The target is a MoaD/ThiS family protein.

Target sequence: MTIVPVHVRMFTTLVALSKTKQPSFDVEWREGMTVADIVAAEGFSEQDAEAIAAIVNSEQSESDRTLHDGDEVEFIVNLQGGAGVDSPVENPARRVDTPSGGP

Starting nanobody binder, numbered sequentially: QVQLVESGGGLAKPGGSLRLSCVATGTISSMFLMGWYRQAPGKDRELVAENDSGGVTWYADSVKGRFTISRDDAKNAVYLQMSDLKSEDTAVYYCNIRDILLVGGRYTRQDYWGQGTRVTVSS

Backbone model:
């Protein structure tokens, strides 16, 4: 019997705001773990967290949603109700368009 | 229903170049991520490069400076230009599109994968 980690993905825009600084990573699952626990572990401010929506297994979920091992959680920018994460928090993430000149 | 078709894989020598293409059929919403994953024999699938609908790009450290992701939104296409190829780049490369839809005031995600295109780098 093997516990499957929770897989976390996030919009590329959110990566620079997160503690892990990776768009995709695994988190060890624990009984009673919630979406809010992951948000807190990634260090999103209370203000930023209000502008983030969580999708668990393809459907939006509330922050108090209890997770199971093997769940997939994706954080996206909530454009309906929050200030955009496009404000001047662009360091250290790249902000420029994809280079047109190739390698 | 969205379907993804990858192309551009093949055999390359170390130091060579390949360009992967992925074309999506159907409609993609205004909020999405498009990217490339790879899976080497006996290894887990790993994210190589990804670009969100706002144009923000991410690269794995192992490919930074060598690979470039780009998009053609008119064609629903995403590309991976691979340069300075190394034997450790040998893998099946998969296109991934995550389309974020707003249905009844709530977000849902549709996750699409291509069939894979093989890249082999050997001397």

All structures and binding effects here are computed predictions, not measurements.

The binder's Leu102 rests against target Gln80, its Arg106 engages target Gln60 and Glu62, and its Arg109 forms salt bridges with target Glu72 and Glu74. Should the combination L102Y, R106K and R109K be avoided?

Prediction: No, it boosts binding, and this variant becomes the parent for further mutations. In a shifted pose, Tyr102 still meets target Gln80, Lys106 pairs with target Glu59, and Lys109 keeps the Glu74 bridge. Binder Tyr107 adds a hydrogen bond to the Gln80 backbone. The new polar contacts may help, but no single mutation can be credited.

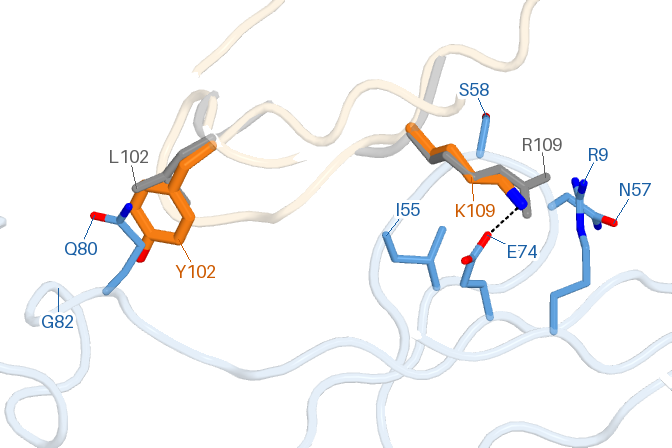
R109K and L102Y near target Glu74 and Gln80, with old side chains gray, new ones orange and target residues blue. Here and below, any dashes link polar atoms that lie close in one sampled model; the discussion ignores those that don't recur across predictions.

Binder Asn96 only grazes target Arg9. True or false: with N96L, the nanobody no longer binds as well as the parent?

Prediction: True, it binds far less well. Leu96 finds no lasting contact, the pose moves, and binder Lys109 and Asp111 lose their salt bridges to target Glu74 and Arg9, respectively. A greasy side chain probably unsettles this charged cluster.

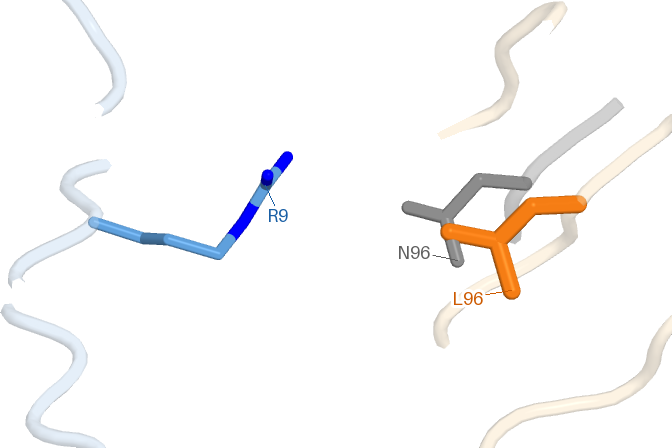
N96L beside target Arg9.

Binder Glu50 brushes target Met10, Thr12 and Pro23, Lys106 pairs with target Glu59, and Tyr107 lies across a target patch including Ala53, Ile55 and Ile76. Say we introduce E50Q, K106R and Y107V. Gain, loss, or no real change in binding?

Prediction: A large loss. The binder cannot be placed reliably, so there are no new contacts to interpret. Valine may be too small to replace the tyrosine ring, though the other mutations could also contribute.

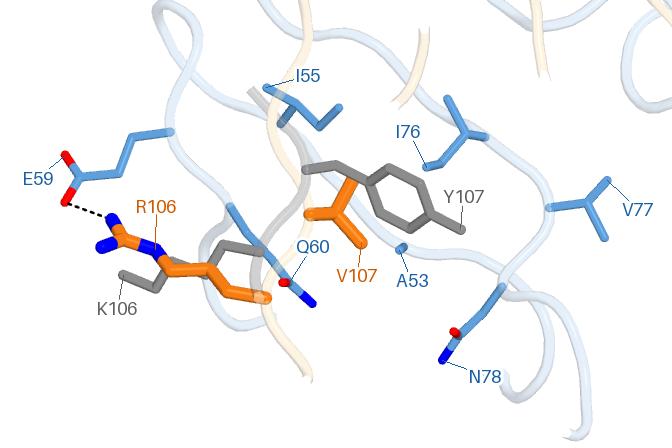
Y107V and K106R with target Ile55, Glu59, Gln60 and Ile76.

Binder Asp52 hydrogen-bonds to target Thr12 and Thr13, while binder Thr57 skims Thr12 and Thr27 has no stable partner. Suppose someone swaps in T27I, D52I and T57L. Is that an upgrade?

Prediction: No, a steep downgrade. The binder repositions and Ile27 reaches target Arg95, but Ile52 makes only glancing contact and Leu57 holds nothing steadily. Isoleucine's side chain cannot accept hydrogen bonds, which plausibly accounts for part of the loss.

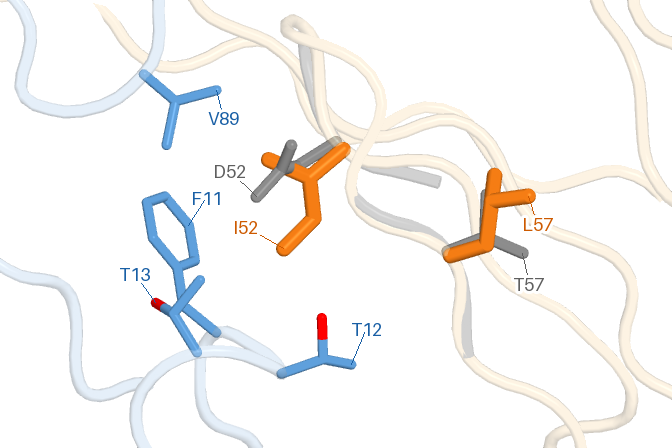
D52I and T57L near target Phe11, Thr12 and Thr13.

Binder Leu33 leans on target Phe11, which binder Phe32 hardly reaches, and Arg98 forms a salt bridge with target Glu74. Is the nanobody a worse binder than the parent after F32G, L33I and R98G?

Prediction: Yes, much worse. Ile33 still meets Phe11, but neither glycine holds the target, and binder Met31 slips off Phe11 as the pose changes. The missing salt bridge and a floppier backbone are both possible causes.

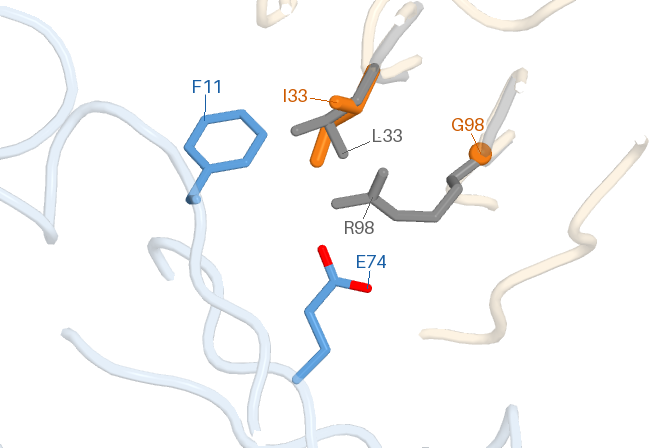
L33I and R98G with target Phe11 and Glu74.

Binder Asp111 pairs with target Arg9 while sitting near the like-charged target Glu72. Which word fits the D111E variant's binding: stronger or weaker?

Prediction: Stronger, making it the new parent. Glu111 has the same charged neighbors, but the pose adjusts and binder Ile100 regains a contact with target Phe11 that the first variant lost. The longer side chain may preserve the salt bridge while letting the binder settle more comfortably.

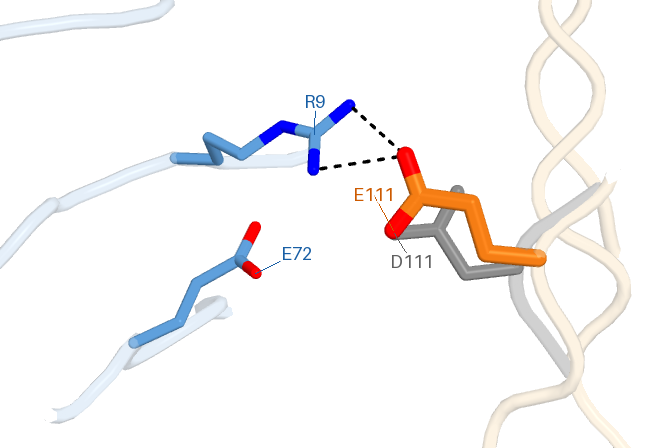
D111E beside target Arg9 and Glu72.

Binder Leu33 touches target Phe11, Arg98 lies against target Arg9 and Glu74, and Tyr102 meets target Gln80. Should the trio L33M, R98K and Y102N be avoided?

Prediction: Yes, binding drops sharply. Met33 stays on Phe11, but Lys98 scarcely reaches Glu74 and Asn102 lets go of Gln80. Positive charge alone may not suffice at position 98, although this variant does not isolate that mutation.

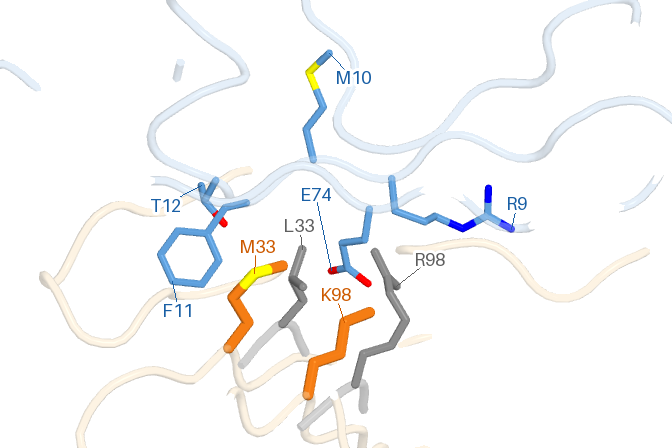
L33M and R98K near target Arg9, Phe11 and Glu74.

R98Y alone replaces the binder arginine that bridges to target Glu74. True or false: this variant falls short of the parent?

Prediction: True, binding is far weaker. Tyr98 touches Glu74 and hydrogen-bonds to it, and binder Glu50 gains bonds to target Arg9 and Thr12, yet these do not compensate. A bulky, neutral ring seems a poor substitute for a flexible, charged partner to Glu74.

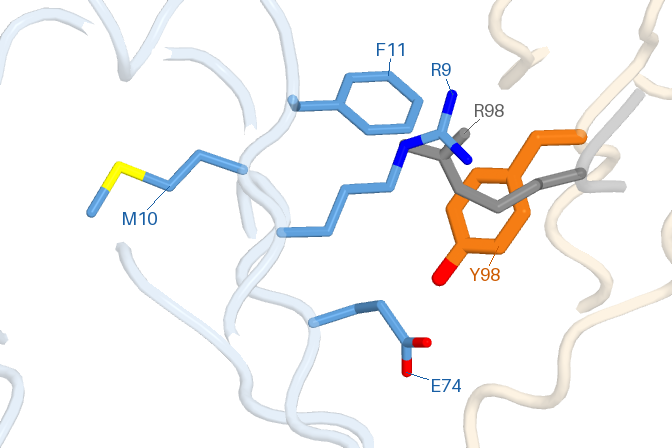
R98Y among target Arg9, Met10, Phe11 and Glu74.

Binder Tyr102 meets target Gln80, Lys106 pairs with target Glu59, and Tyr107 both covers its patch and hydrogen-bonds to target Asn78, Leu79 and Gln80. Say we make Y102L, K106R and Y107L. Gain, loss, or no real change?

Prediction: A heavy loss of binding. Leu102 disengages, and Arg106 trades the salt bridge for a hydrogen bond to the target's Gln60 backbone. Leu107 retains only target Gln60 and Ile76. Since Leu102 and Arg106 are both in the starting binder, suspicion falls on losing the ring and hydroxyl at 107, though that remains an inference.

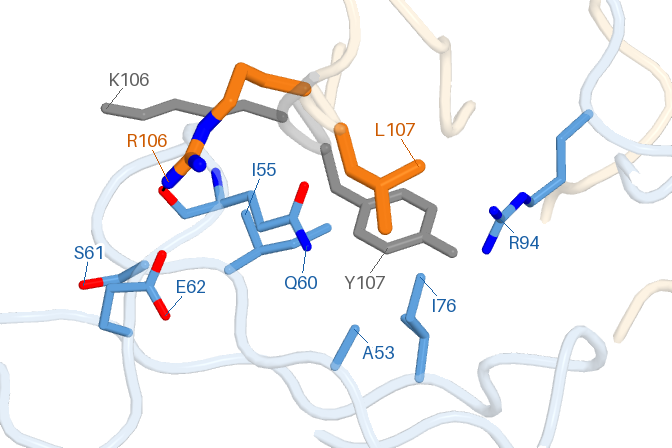
Y107L and K106R with target Ile55, Gln60, Glu62 and Ile76.

In the current parent, binder Lys109 bridges to target Glu72 and Glu74. Suppose K109R restores the original arginine. Would that be an upgrade for binding?

Prediction: No, more of a wash, so lysine stays. Arg109 keeps both bridges and adds a hydrogen bond to the backbone of target Asn57. Either long, positive side chain appears to suit this acidic pair.

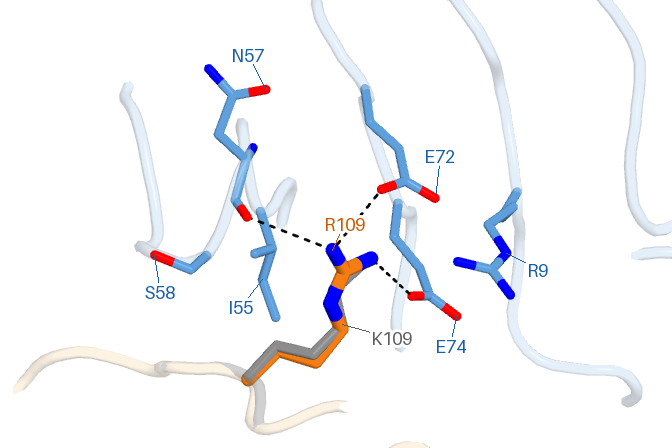
K109R near target Asn57, Glu72 and Glu74.

Binder Asp52 grips target Thr12 and Thr13, Thr57 lightly touches target Thr12, and Tyr102 rests on target Gln80. Do D52Q, T57L and Y102L make a worse binder than the parent?

Prediction: Yes, it binds worse. The leucines roughly preserve the old contacts. Gln52 still bonds to the backbone of both threonines but loses the bond to the Thr13 side chain. The shorter, charged aspartate may fit this spot better, though the mutations' effects cannot be separated.

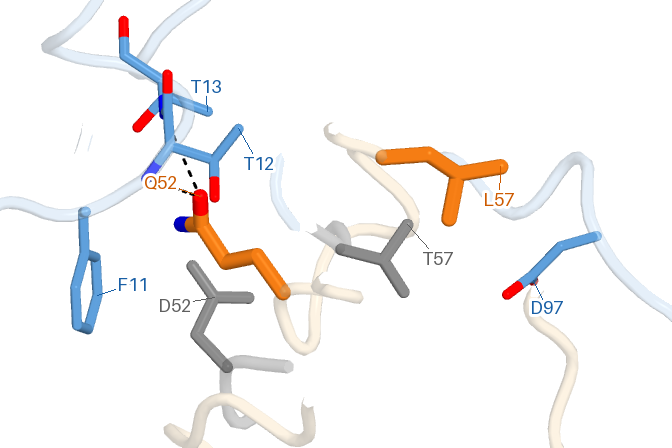
D52Q and T57L beside target Phe11, Thr12 and Thr13.

Binder Gly105 makes only faint contact with target Gln60. Pick a word for the G105N variant's binding: stronger or weaker?

Prediction: Neither; it is about equal, and the parent is kept. The pose shifts, but Asn105 touches Gln60 just as faintly, so the added amide apparently has little to work with.

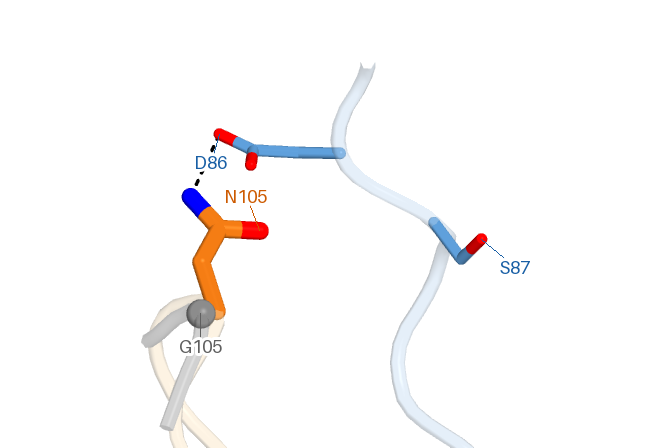
G105N with target Asp86 and Ser87.

Besides pairing with target Glu72 and Glu74, binder Lys109 lies against target Ile55 and bonds backbone to backbone with target Ser58. Should K109T be avoided?

Prediction: Yes, binding drops. Thr109 keeps Ile55 and adds a hydrogen bond to Ser58, but both salt bridges vanish, and binder Ile100 leaves target Phe11 and Ile55. Given that arginine is tolerated, reach and positive charge probably matter here.

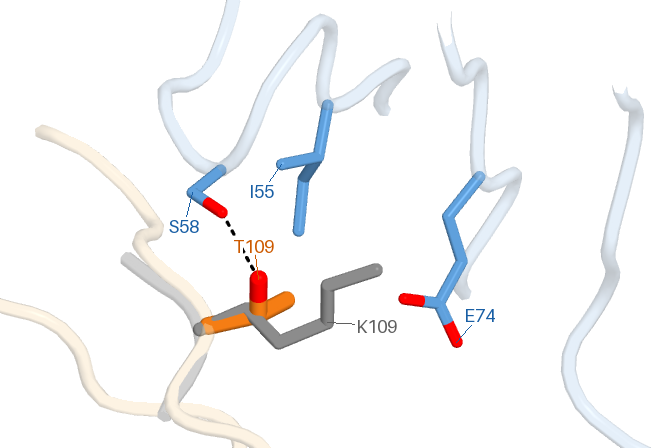
K109T near target Ile55, Ser58 and Glu74.

Binder Leu33 sits on target Phe11, Asp52 holds target Thr12 and Thr13, and Tyr107 covers the patch around target Ile55 and Ile76. True or false: with L33K, D52Y and Y107H, binding no longer matches the parent's?

Prediction: True, by a wide margin. No dependable bound arrangement emerges, so contacts cannot explain the result. Charge beside Phe11, bulk beside the threonines and a smaller, more polar ring at 107 could each do harm.

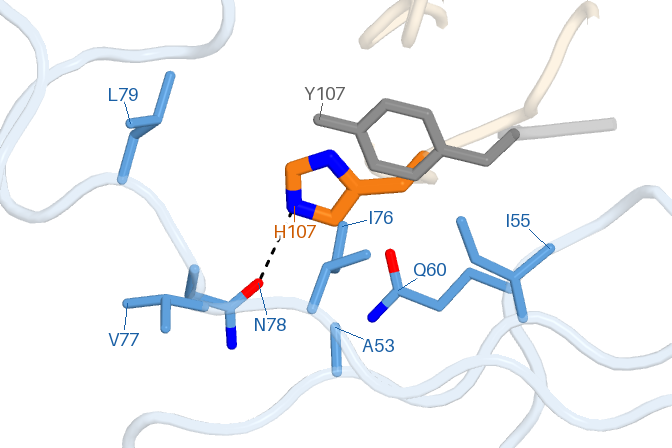
Y107H with target Ala53, Ile55, Ile76 and Asn78.

Binder Gly54 has no lasting contact with the target. Say we engineer in G54D. Does binding gain, lose, or hold level?

Prediction: No real change, and the mutation is not carried forward. Asp54 hydrogen-bonds to target Thr13 and Asn91, but these bonds may merely replace ones made with water.

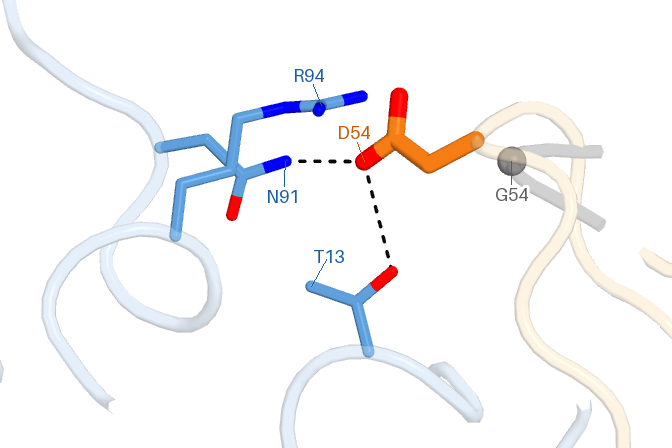
G54D near target Thr13, Asn91 and Arg94.

Binder Arg98 lies alongside target Arg9 and forms a salt bridge with target Glu74. Suppose someone swaps in R98Q. Would binding improve?

Prediction: No, it is a downgrade. Gln98 hydrogen-bonds to Glu74 but gives up the salt bridge and the packing. As with tyrosine, a neutral hydrogen bond seems unable to replace arginine's combination of charge and shape.

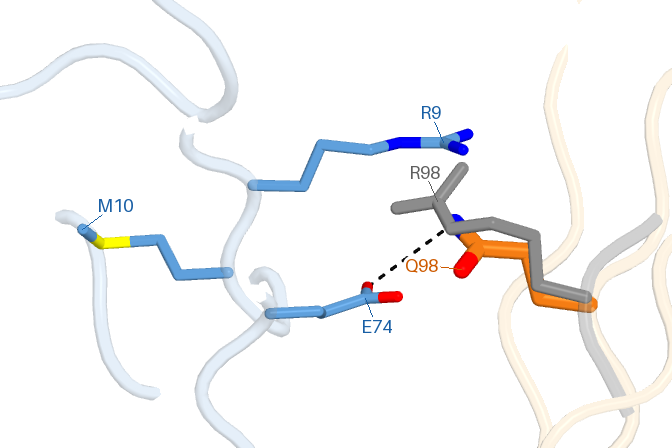
R98Q beside target Arg9, Met10 and Glu74.

Which design comes out best overall? It carries L102Y, R106K, R109K and D111E, and is predicted to bind better than the starting nanobody, with a confidently modelled interface.

Final sequence: QVQLVESGGGLAKPGGSLRLSCVATGTISSMFLMGWYRQAPGKDRELVAENDSGGVTWYADSVKGRFTISRDDAKNAVYLQMSDLKSEDTAVYYCNIRDILYVGGKYTKQEYWGQGTRVTVSS

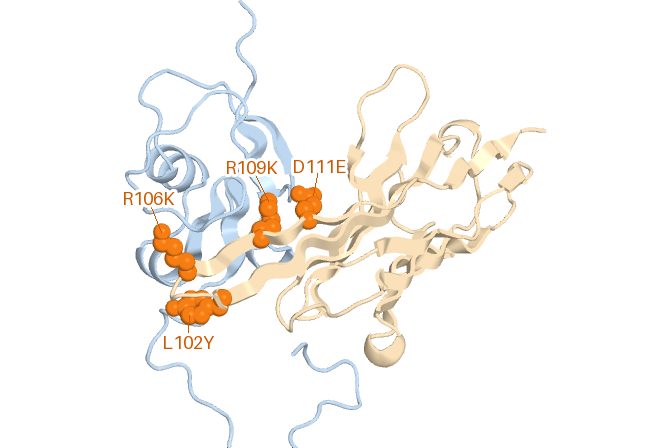
The whole final complex, with the target pale blue, the binder pale orange and side chains that differ from the start as orange spheres.

What does this target want from a binder? The predictions favor a CDR3 loop that complements the target's charges: arginine at 98 for target Glu74, lysine or arginine at 109 for target Glu72 and Glu74, and glutamate over aspartate at 111 for target Arg9. They also favor keeping Tyr107 on the target's Ile55 and Ile76 patch and Asp52 against target Thr12 and Thr13, although that evidence comes from combined mutations, as does the support for binder Tyr102 and Lys106. Binder Met31, Leu33 and Ile100 supply hydrophobic cover for target Phe11.

The predictions disfavor leucine at binder position 96, neutral replacements at 98 or 109, and combinations that shrink Tyr107 or replace Asp52. Adding polar side chains at the peripheral positions 54 and 105 brings no expected gain.